User: The target is a DUF1150 family protein from an unclassified Cellvibrio: MSESITYALKVIPDDKEIPCHLSELKKDDLFYLVQASKKSELLVATDNAFQSNVNGQTIWSIPHEAHA

The starting antibody Fv is: VH: EVQLVESGGGLVQPGGSLRLSCAASGFSFDASRMNWVRQAPGKGLEWVGEILMEKFGYTTHYAESVKGRFTISRDDSKNSLYLQMNSLKTEDTAVYYCARKPQYIFTAGQFIMINSPWGQGTTVTVSS VL: DIVMTQTPLSLSVTPGQPASISCKSSQSLLANFDKNLLNWVLQKPGQSPQRLIYEASNRLSGVPDRFSGSGSGTDFTLKISRVEAEDVGVYYCMQTLSPFTFGQGTKLEIK

Modelled complex:
Amino acid sequence: MSESITYALKVIPDDKEIPCHLSELKKDDLFYLVQASKKSELLVATDNAFQSNVNGQTIWSIPHEAHA
Amino acid sequence: EVQLVESGGGLVQPGGSLRLSCAASGFSFDASRMNWVRQAPGKGLEWVGEILMEKFGYTTHYAESVKGRFTISRDDSKNSLYLQMNSLKTEDTAVYYCARKPQYIFTAGQFIMINSPWGQGTTVTVSS
Amino acid sequence: DIVMTQTPLSLSVTPGQPASISCKSSQSLLANFDKNLLNWVLQKPGQSPQRLIYEASNRLSGVPDRFSGSGSGTDFTLKISRVEAEDVGVYYCMQTLSPFTFGQGTKLEIK
Repeated sequence: MSESITYALKVIPDDKEIPCHLSELKKDDLFYLVQASKKSELLVATDNAFQSNVNGQTIWSIPHEAHA
Repeated sequence: EVQLVESGGGLVQPGGSLRLSCAASGFSFDASRMNWVRQAPGKGLEWVGEILMEKFGYTTHYAESVKGRFTISRDDSKNSLYLQMNSLKTEDTAVYYCARKPQYIFTAGQFIMINSPWGQGTTVTVSS
Repeated sequence: DIVMTQTPLSLSVTPGQPASISCKSSQSLLANFDKNLLNWVLQKPGQSPQRLIYEASNRLSGVPDRFSGSGSGTDFTLKISRVEAEDVGVYYCMQTLSPFTFGQGTKLEIK
């Protein structure tokens, strides 16, 4: 994670957006990434979020593709 | 490892039809947007069309040069992509490749591309 | 359609000398999070295309560091610091913003 926190806005029915941690994303979720007040294009998760530990830090990763 | 293997090319007369196949392995095919790209002899690469995943209704888009004549389909249970080519013209002569749209992993604040190699292609020759 | 224009279309280089290829797009390839959705692809003689660079400047694994990409928005450059015989082939820029389109290709030959 850089100086800014990155989180997701998960898209649910009725065009609602719910903030969530990257670890909560599952395959097929529609979401935006948000960092430093910048919002990504709409993404689709291509697999569940997964974690790795680097030097005692937990790092969460999300495989994705642009929705279009 | 990611592999894409195209097949079904051959010699066909103008006005004829041909169906190409692409067998995929080593990745989640059902979670991938797939494309056809072609290359006429001695020419550059040209995008032909795409097909989206089931969750997006298998929506397709085509280059203007093939619209109405070519149809892309997929069978996720067989990890296979198809290109039905009808009303073939001599200008459709090319090597046809299937290709996965680039996917990314967002990790530690960075976007890292998941590479997808191209297959060997399959040759279509449209000639009298 | 996003039109990709490459210059030069052909390049003949003495081994060990640098090479530079320009690619211009008809509209910006800069996506959110400052991602430039521009790839460089090499097709060696008799082979299928292979990707060298993604997001304008990121080398794929196994690509020698003599290859470097730069640029943003609509203007992009691929540089080879010292051309080797194995670098011959046709280089394409390719945008992945909407859907794929390619430059015309730049044929690199050894002089």

Where do they meet?

Expert: All structures and rankings here are computed, reflecting predicted interface quality without experimental support. Numbering is sequential along each chain; binder residues carry VH or VL, and the rest are the target's. CDR-H3 pairs with the strand containing Ile62 and His64. The other VH loops reach Lys27, Asp28 and Glu65, while CDR-L1 covers the loop from Lys38 to Glu41.

User: VH Ala108 in CDR-H3 grazes Ile59. What does Ala108 to Val do?

Expert: It ranks lower. Valine rests against Ile59, so the contacts alone don't explain the drop.

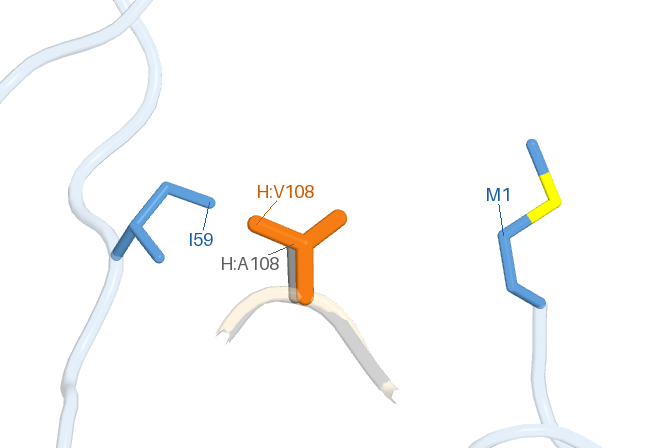
VH Ala108 to Val near Ile59, with the old side chain gray, the new orange and target residues blue. Throughout, dashed lines are the polar contacts of just the one model drawn; some don't hold up in repeat predictions, and the text doesn't count them.

User: VL Asn32 hydrogen-bonds to the backbone of Lys39 and Ser40. What about Asn32 to Trp?

Expert: The calculation disfavors it. Tryptophan contacts Ser40, Glu41 and Ala66, but both hydrogen bonds disappear, as does the VL Lys35 salt bridge to Glu41. Bulk seems a poor substitute for those polar contacts.

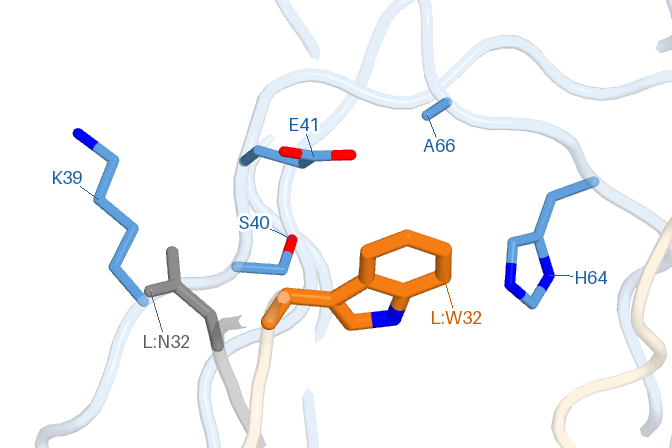
VL Asn32 to Trp beside Lys39, Ser40 and Glu41.

User: VL Phe33 lies against target Leu33 through Gln35 and Lys38 through Ser40. And VL Phe33 to Leu?

Expert: This outperforms the start in silico and becomes the parent sequence. Leucine touches only Lys38 through Ser40, and VL Asp34 loses its salt bridge to Lys38. The smaller side chain may fit more comfortably, though the contacts don't show why.

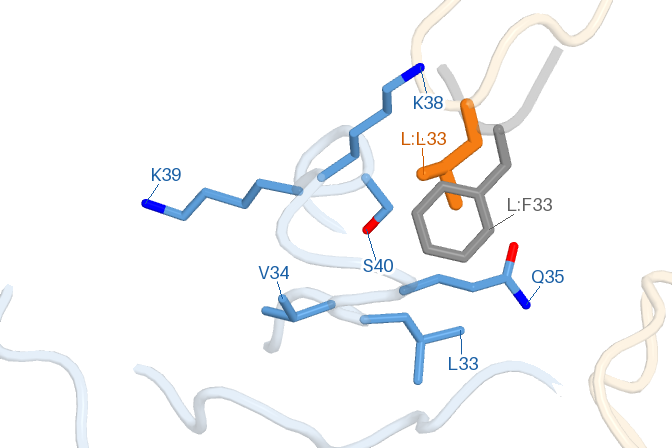
VL Phe33 to Leu among target Leu33, Gln35 and Lys38 through Ser40.

User: Consider VH Met53 to Arg, VH Thr107 to Ile and VL Leu33 to Phe. The methionine, in CDR-H2, skims Val44 and Glu65, the threonine hydrogen-bonds to Ser61, and the leucine meets Lys38 through Ser40.

Expert: That variant is a poorer predicted binder. Arginine forms salt bridges with Asp28 and Glu65, and phenylalanine regains its wider contacts. Isoleucine touches Ile59 and Ser61 without the hydrogen bond, and VH Arg33 loses its Glu65 salt bridge. These losses and the returning ring may outweigh the gains.

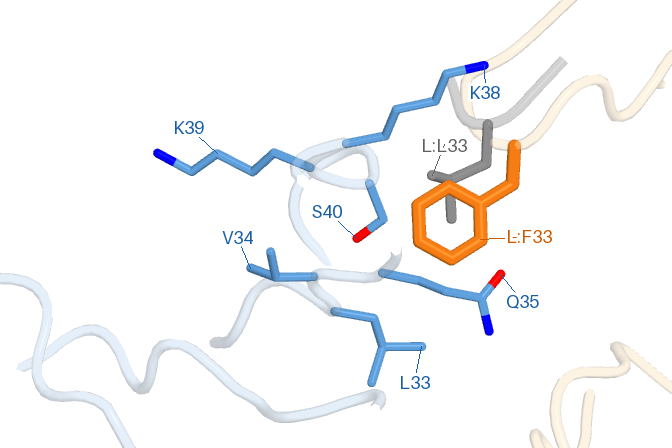
VL Leu33 to Phe near Val34, Gln35 and Lys38.

User: What about VH Ala31 to Gly, Met53 to Arg and Lys55 to Val? The alanine touches Thr46, the methionine skims Val44 and Glu65, and the lysine touches Val44.

Expert: It ranks higher and is the new parent sequence. Arginine bridges Asp28 and Glu65 and contacts Thr46, valine meets Asp28, and glycine makes little contact. A positive charge between two acids plausibly helps, though no swap is isolated.

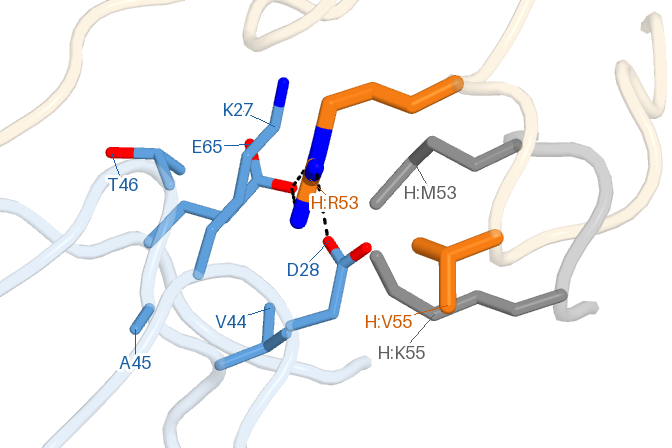
VH Met53 to Arg and Lys55 to Val near Asp28, Val44 and Glu65.

User: VH Gly31 in CDR-H1 hardly reaches Lys27 and Thr46. Does Gly31 to Ala matter?

Expert: The ranking is about level, so glycine stays. Alanine restores contact with Thr46, which apparently adds little.

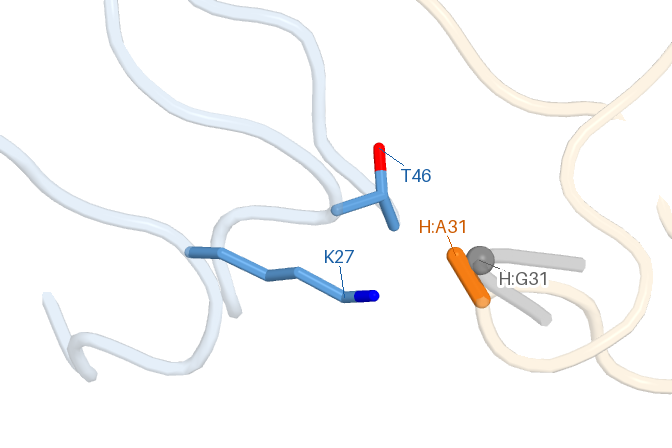
VH Gly31 to Ala beside Lys27 and Thr46.

User: Take VH Arg33 to Asn, Phe56 to Ile, Gly109 to Ser and Phe111 to Ile. What do the old residues touch, and what follows?

Expert: VH Arg33 bonds to Glu65 and the Ala66 and His67 backbone, and VH Gly109 to Gln35. VH Phe56 covers Val44 and His67, and VH Phe111 covers target Leu33 and His64. The variant underperforms in silico. Asparagine and serine make only glancing contact, while the isoleucines keep just His67 and target Leu33. Lost bonds and lost aromatic surface could both contribute.

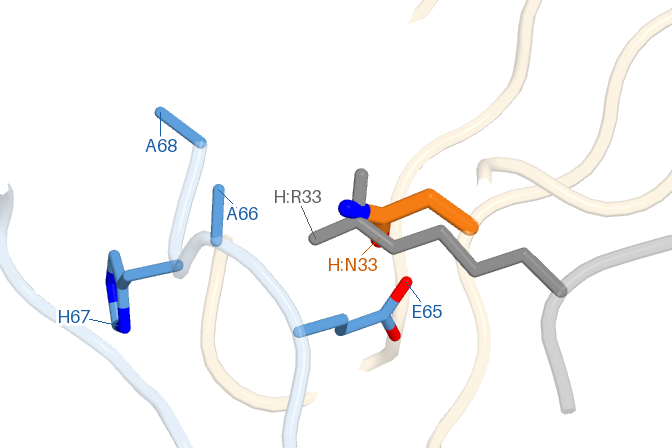
VH Arg33 to Asn near Glu65, Ala66 and His67.

User: How about VH Gly31 to Ala, Arg53 to Ile and Phe111 to Glu, with VL Asp34 to Phe? The glycine grazes Lys27 and Thr46, the arginine bridges Asp28 and Glu65, the phenylalanine covers target Leu33 and His64, and the aspartate brushes Lys38.

Expert: It ranks far lower. Alanine only grazes Thr46, isoleucine loses both salt bridges, glutamate hydrogen-bonds to His64, and the new phenylalanine meets Lys38. Removing charge pairs while placing an acid near hydrophobic target Leu33 is probably costly.

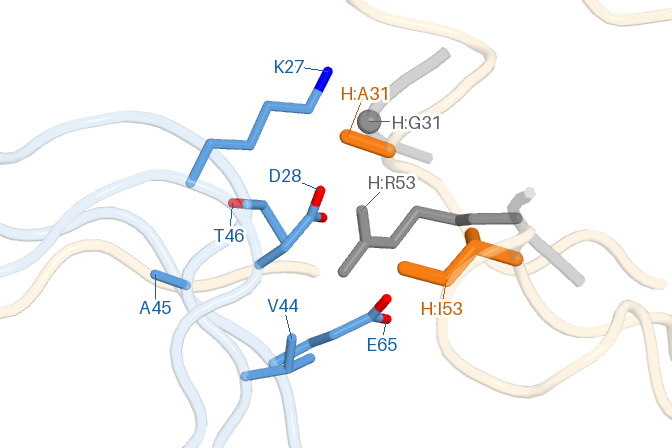
VH Arg53 to Ile and Gly31 to Ala near Asp28, Thr46 and Glu65.

User: And VH Arg33 to Thr, Val55 to Lys and Lys101 to Val, with VL Lys35 to Arg? The arginine bonds to Glu65, Ala66 and His67, the valine touches Asp28, VH Lys101 has no stable partner, and VL Lys35 pairs with Glu41.

Expert: This is a better predicted binder and becomes the parent sequence. VH Thr33 hydrogen-bonds to Glu65 through backbone and side chain, and VH Val101 sits against it. VH Lys55 touches Asp28, while VL Arg35 has no lasting contact. Glu65 loses its salt bridges, including that with VH Arg53, so close hydrogen bonding and packing may compensate. The credit belongs to the group.

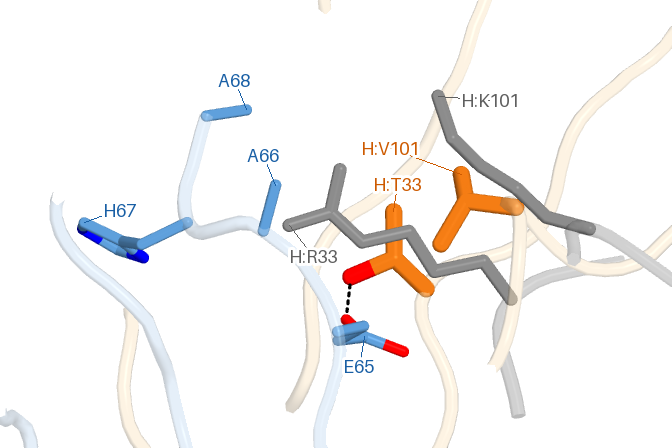
VH Arg33 to Thr and Lys101 to Val around Glu65.

User: What of VH Lys55 to Val, VH Thr107 to Ile and VL Leu33 to Phe? They contact Asp28, Ser61, and Gln35 plus Lys38 through Ser40, respectively.

Expert: The combination is disfavored by the calculation. Valine keeps Asp28, while isoleucine touches Val54 and Ser61 without the hydrogen bond. Phenylalanine adds target Leu33 and Val34, but VH Phe106 and Gly109 lose Gln35, suggesting the ring competes with CDR-H3.

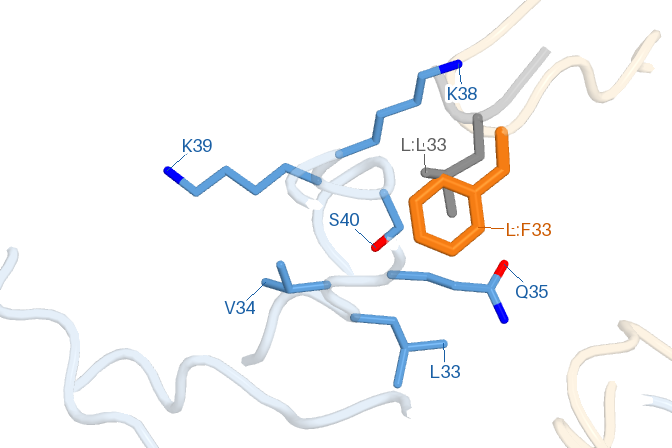
VL Leu33 to Phe beside target Leu33, Val34 and Gln35.

User: Suppose VH Ala108 to Phe joins VL Asn32 to Thr and VL Leu33 to Phe. The alanine grazes Ile59, the asparagine bonds to Lys39 and Ser40, and the leucine meets Gln35 and Lys38 through Ser40.

Expert: It underperforms in silico. VH Phe108 contacts Val54 and Ile59, and threonine trades the backbone bonds for one to Glu41. VL Phe33 spreads onto target Leu33 and Val34, and CDR-H3 again loses Gln35. Added packing apparently cannot repay those losses.

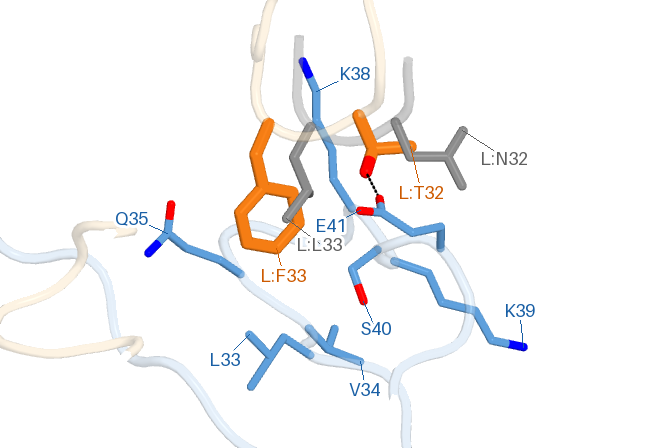
VL Leu33 to Phe and Asn32 to Thr near Gln35, Ser40 and Glu41.

User: With VH Ala108 only brushing Ile59, what does Ala108 to Gly do?

Expert: Predicted binding is about unchanged, and alanine stays. Glycine brushes Ile59 too. Taken with valine and phenylalanine, this suggests a preference for small residues.

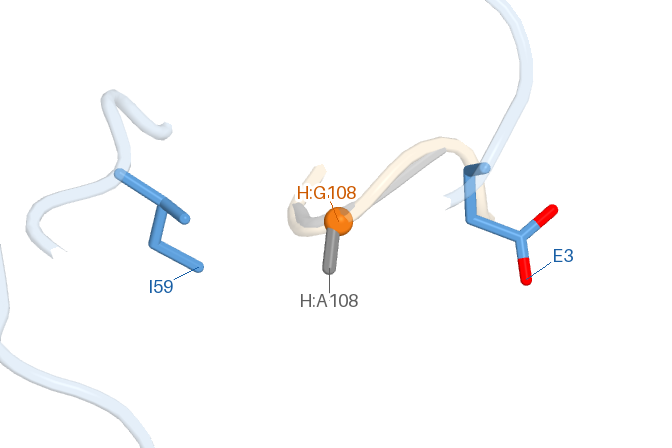
VH Ala108 to Gly near Glu3 and Ile59.

User: And VH Gly31 to Ala, VH Ser116 to Thr and VL Asn36 to Ser? The glycine skims Lys27, Thr46 and Glu65; the others lack stable target contacts.

Expert: The variant roughly ties and is not kept. Alanine meets Thr46, while the other two remain off the interface, probably explaining their lack of effect.

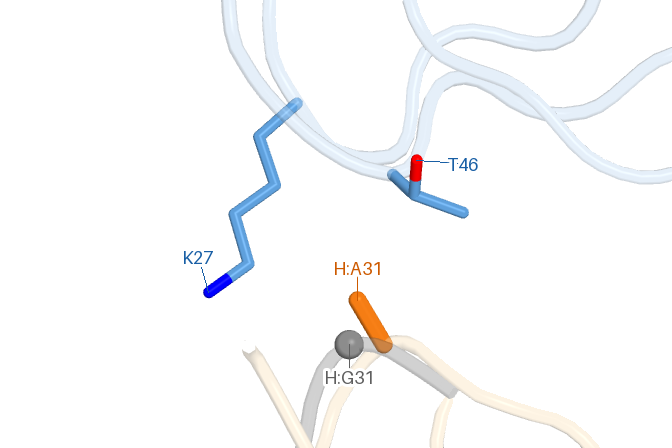
VH Gly31 to Ala near Lys27 and Thr46.

User: How do VH Asp30 to Leu, VH Ser32 to Gly and VL Asn32 to Ile fare? The aspartate pairs with Lys27, the serine grazes Glu65, and the asparagine bonds to Lys39 and Ser40.

Expert: Together they rank lower. Leucine loses Lys27, glycine still grazes Glu65, and isoleucine lies against target Leu33 and Lys38 through Ser40. The likely cost is that these nonpolar side chains cannot supply the salt bridge or hydrogen bonds.

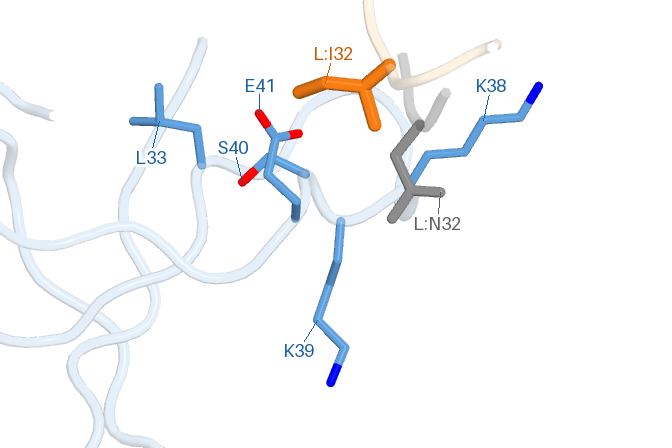
VL Asn32 to Ile beside target Leu33 and Lys38 through Ser40.

User: What about VH Gly31 to Ala alone in this parent sequence, where glycine skims Lys27, Thr46 and Glu65?

Expert: It ranks about the same, so glycine remains. Alanine gains Thr46 while VH Ser28 loses a hydrogen bond to Lys27, perhaps an even trade.

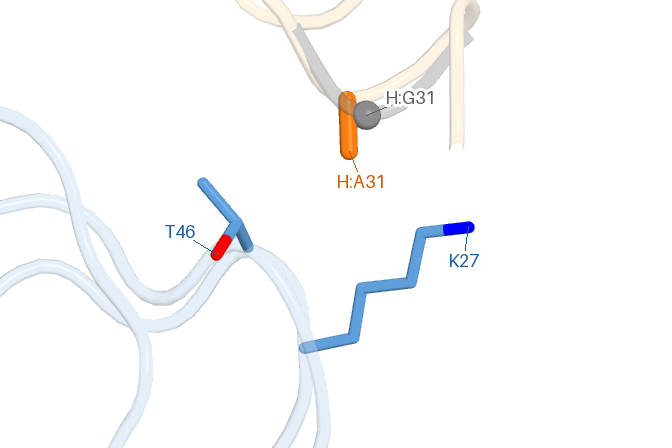
VH Gly31 to Ala alongside Lys27 and Thr46.

User: Which variant ranks highest overall?

Expert: The one carrying VH Gly31, Thr33, Arg53 and Val101 with VL Leu33 and Arg35: VH: EVQLVESGGGLVQPGGSLRLSCAASGFSFDGSTMNWVRQAPGKGLEWVGEILREKFGYTTHYAESVKGRFTISRDDSKNSLYLQMNSLKTEDTAVYYCARVPQYIFTAGQFIMINSPWGQGTTVTVSS VL: DIVMTQTPLSLSVTPGQPASISCKSSQSLLANLDRNLLNWVLQKPGQSPQRLIYEASNRLSGVPDRFSGSGSGTDFTLKISRVEAEDVGVYYCMQTLSPFTFGQGTKLEIK

It is a far better predicted binder than the start, with a confidently modelled interface.

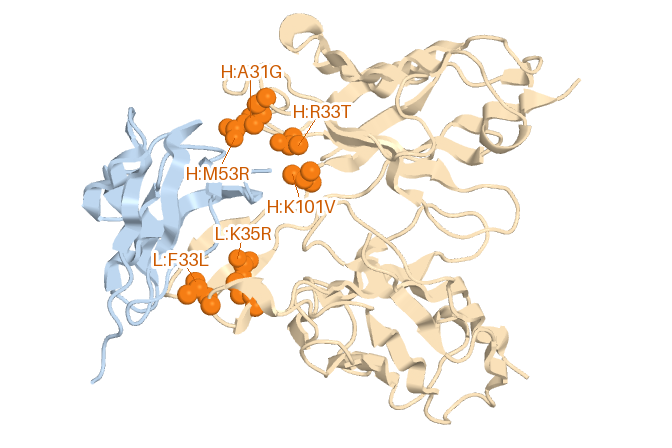
The final complex, with the target pale blue, the binder pale orange and side chains differing from the start as orange spheres.

User: What does this target want from a binder?

Expert: The predictions favor a CDR-H3 that pairs backbones with His64 and Ile62 through VH Tyr104 and Phe106, supported by hydrophobic VH Ile105 and Phe111. Around it, they favor an acid at VH 30 for Lys27, arginine at VH 53 for Asp28, an aromatic at VH 56, threonine at VH 107 for Ser61, and VH Thr33 with VH Val101 around Glu65. These preferences rest on modelled contacts and grouped swaps.

Single swaps support hydrogen-bonding asparagine at VL 32, leucine at VL 33 and a small residue at VH 108, while VH 31 accepts glycine or alanine. The calculation argues against aromatics at VL 32 and 33, extra bulk at VH 108, and giving up the polar bonds to Lys27, Ser61 or the Lys39 and Ser40 backbone for nonpolar side chains.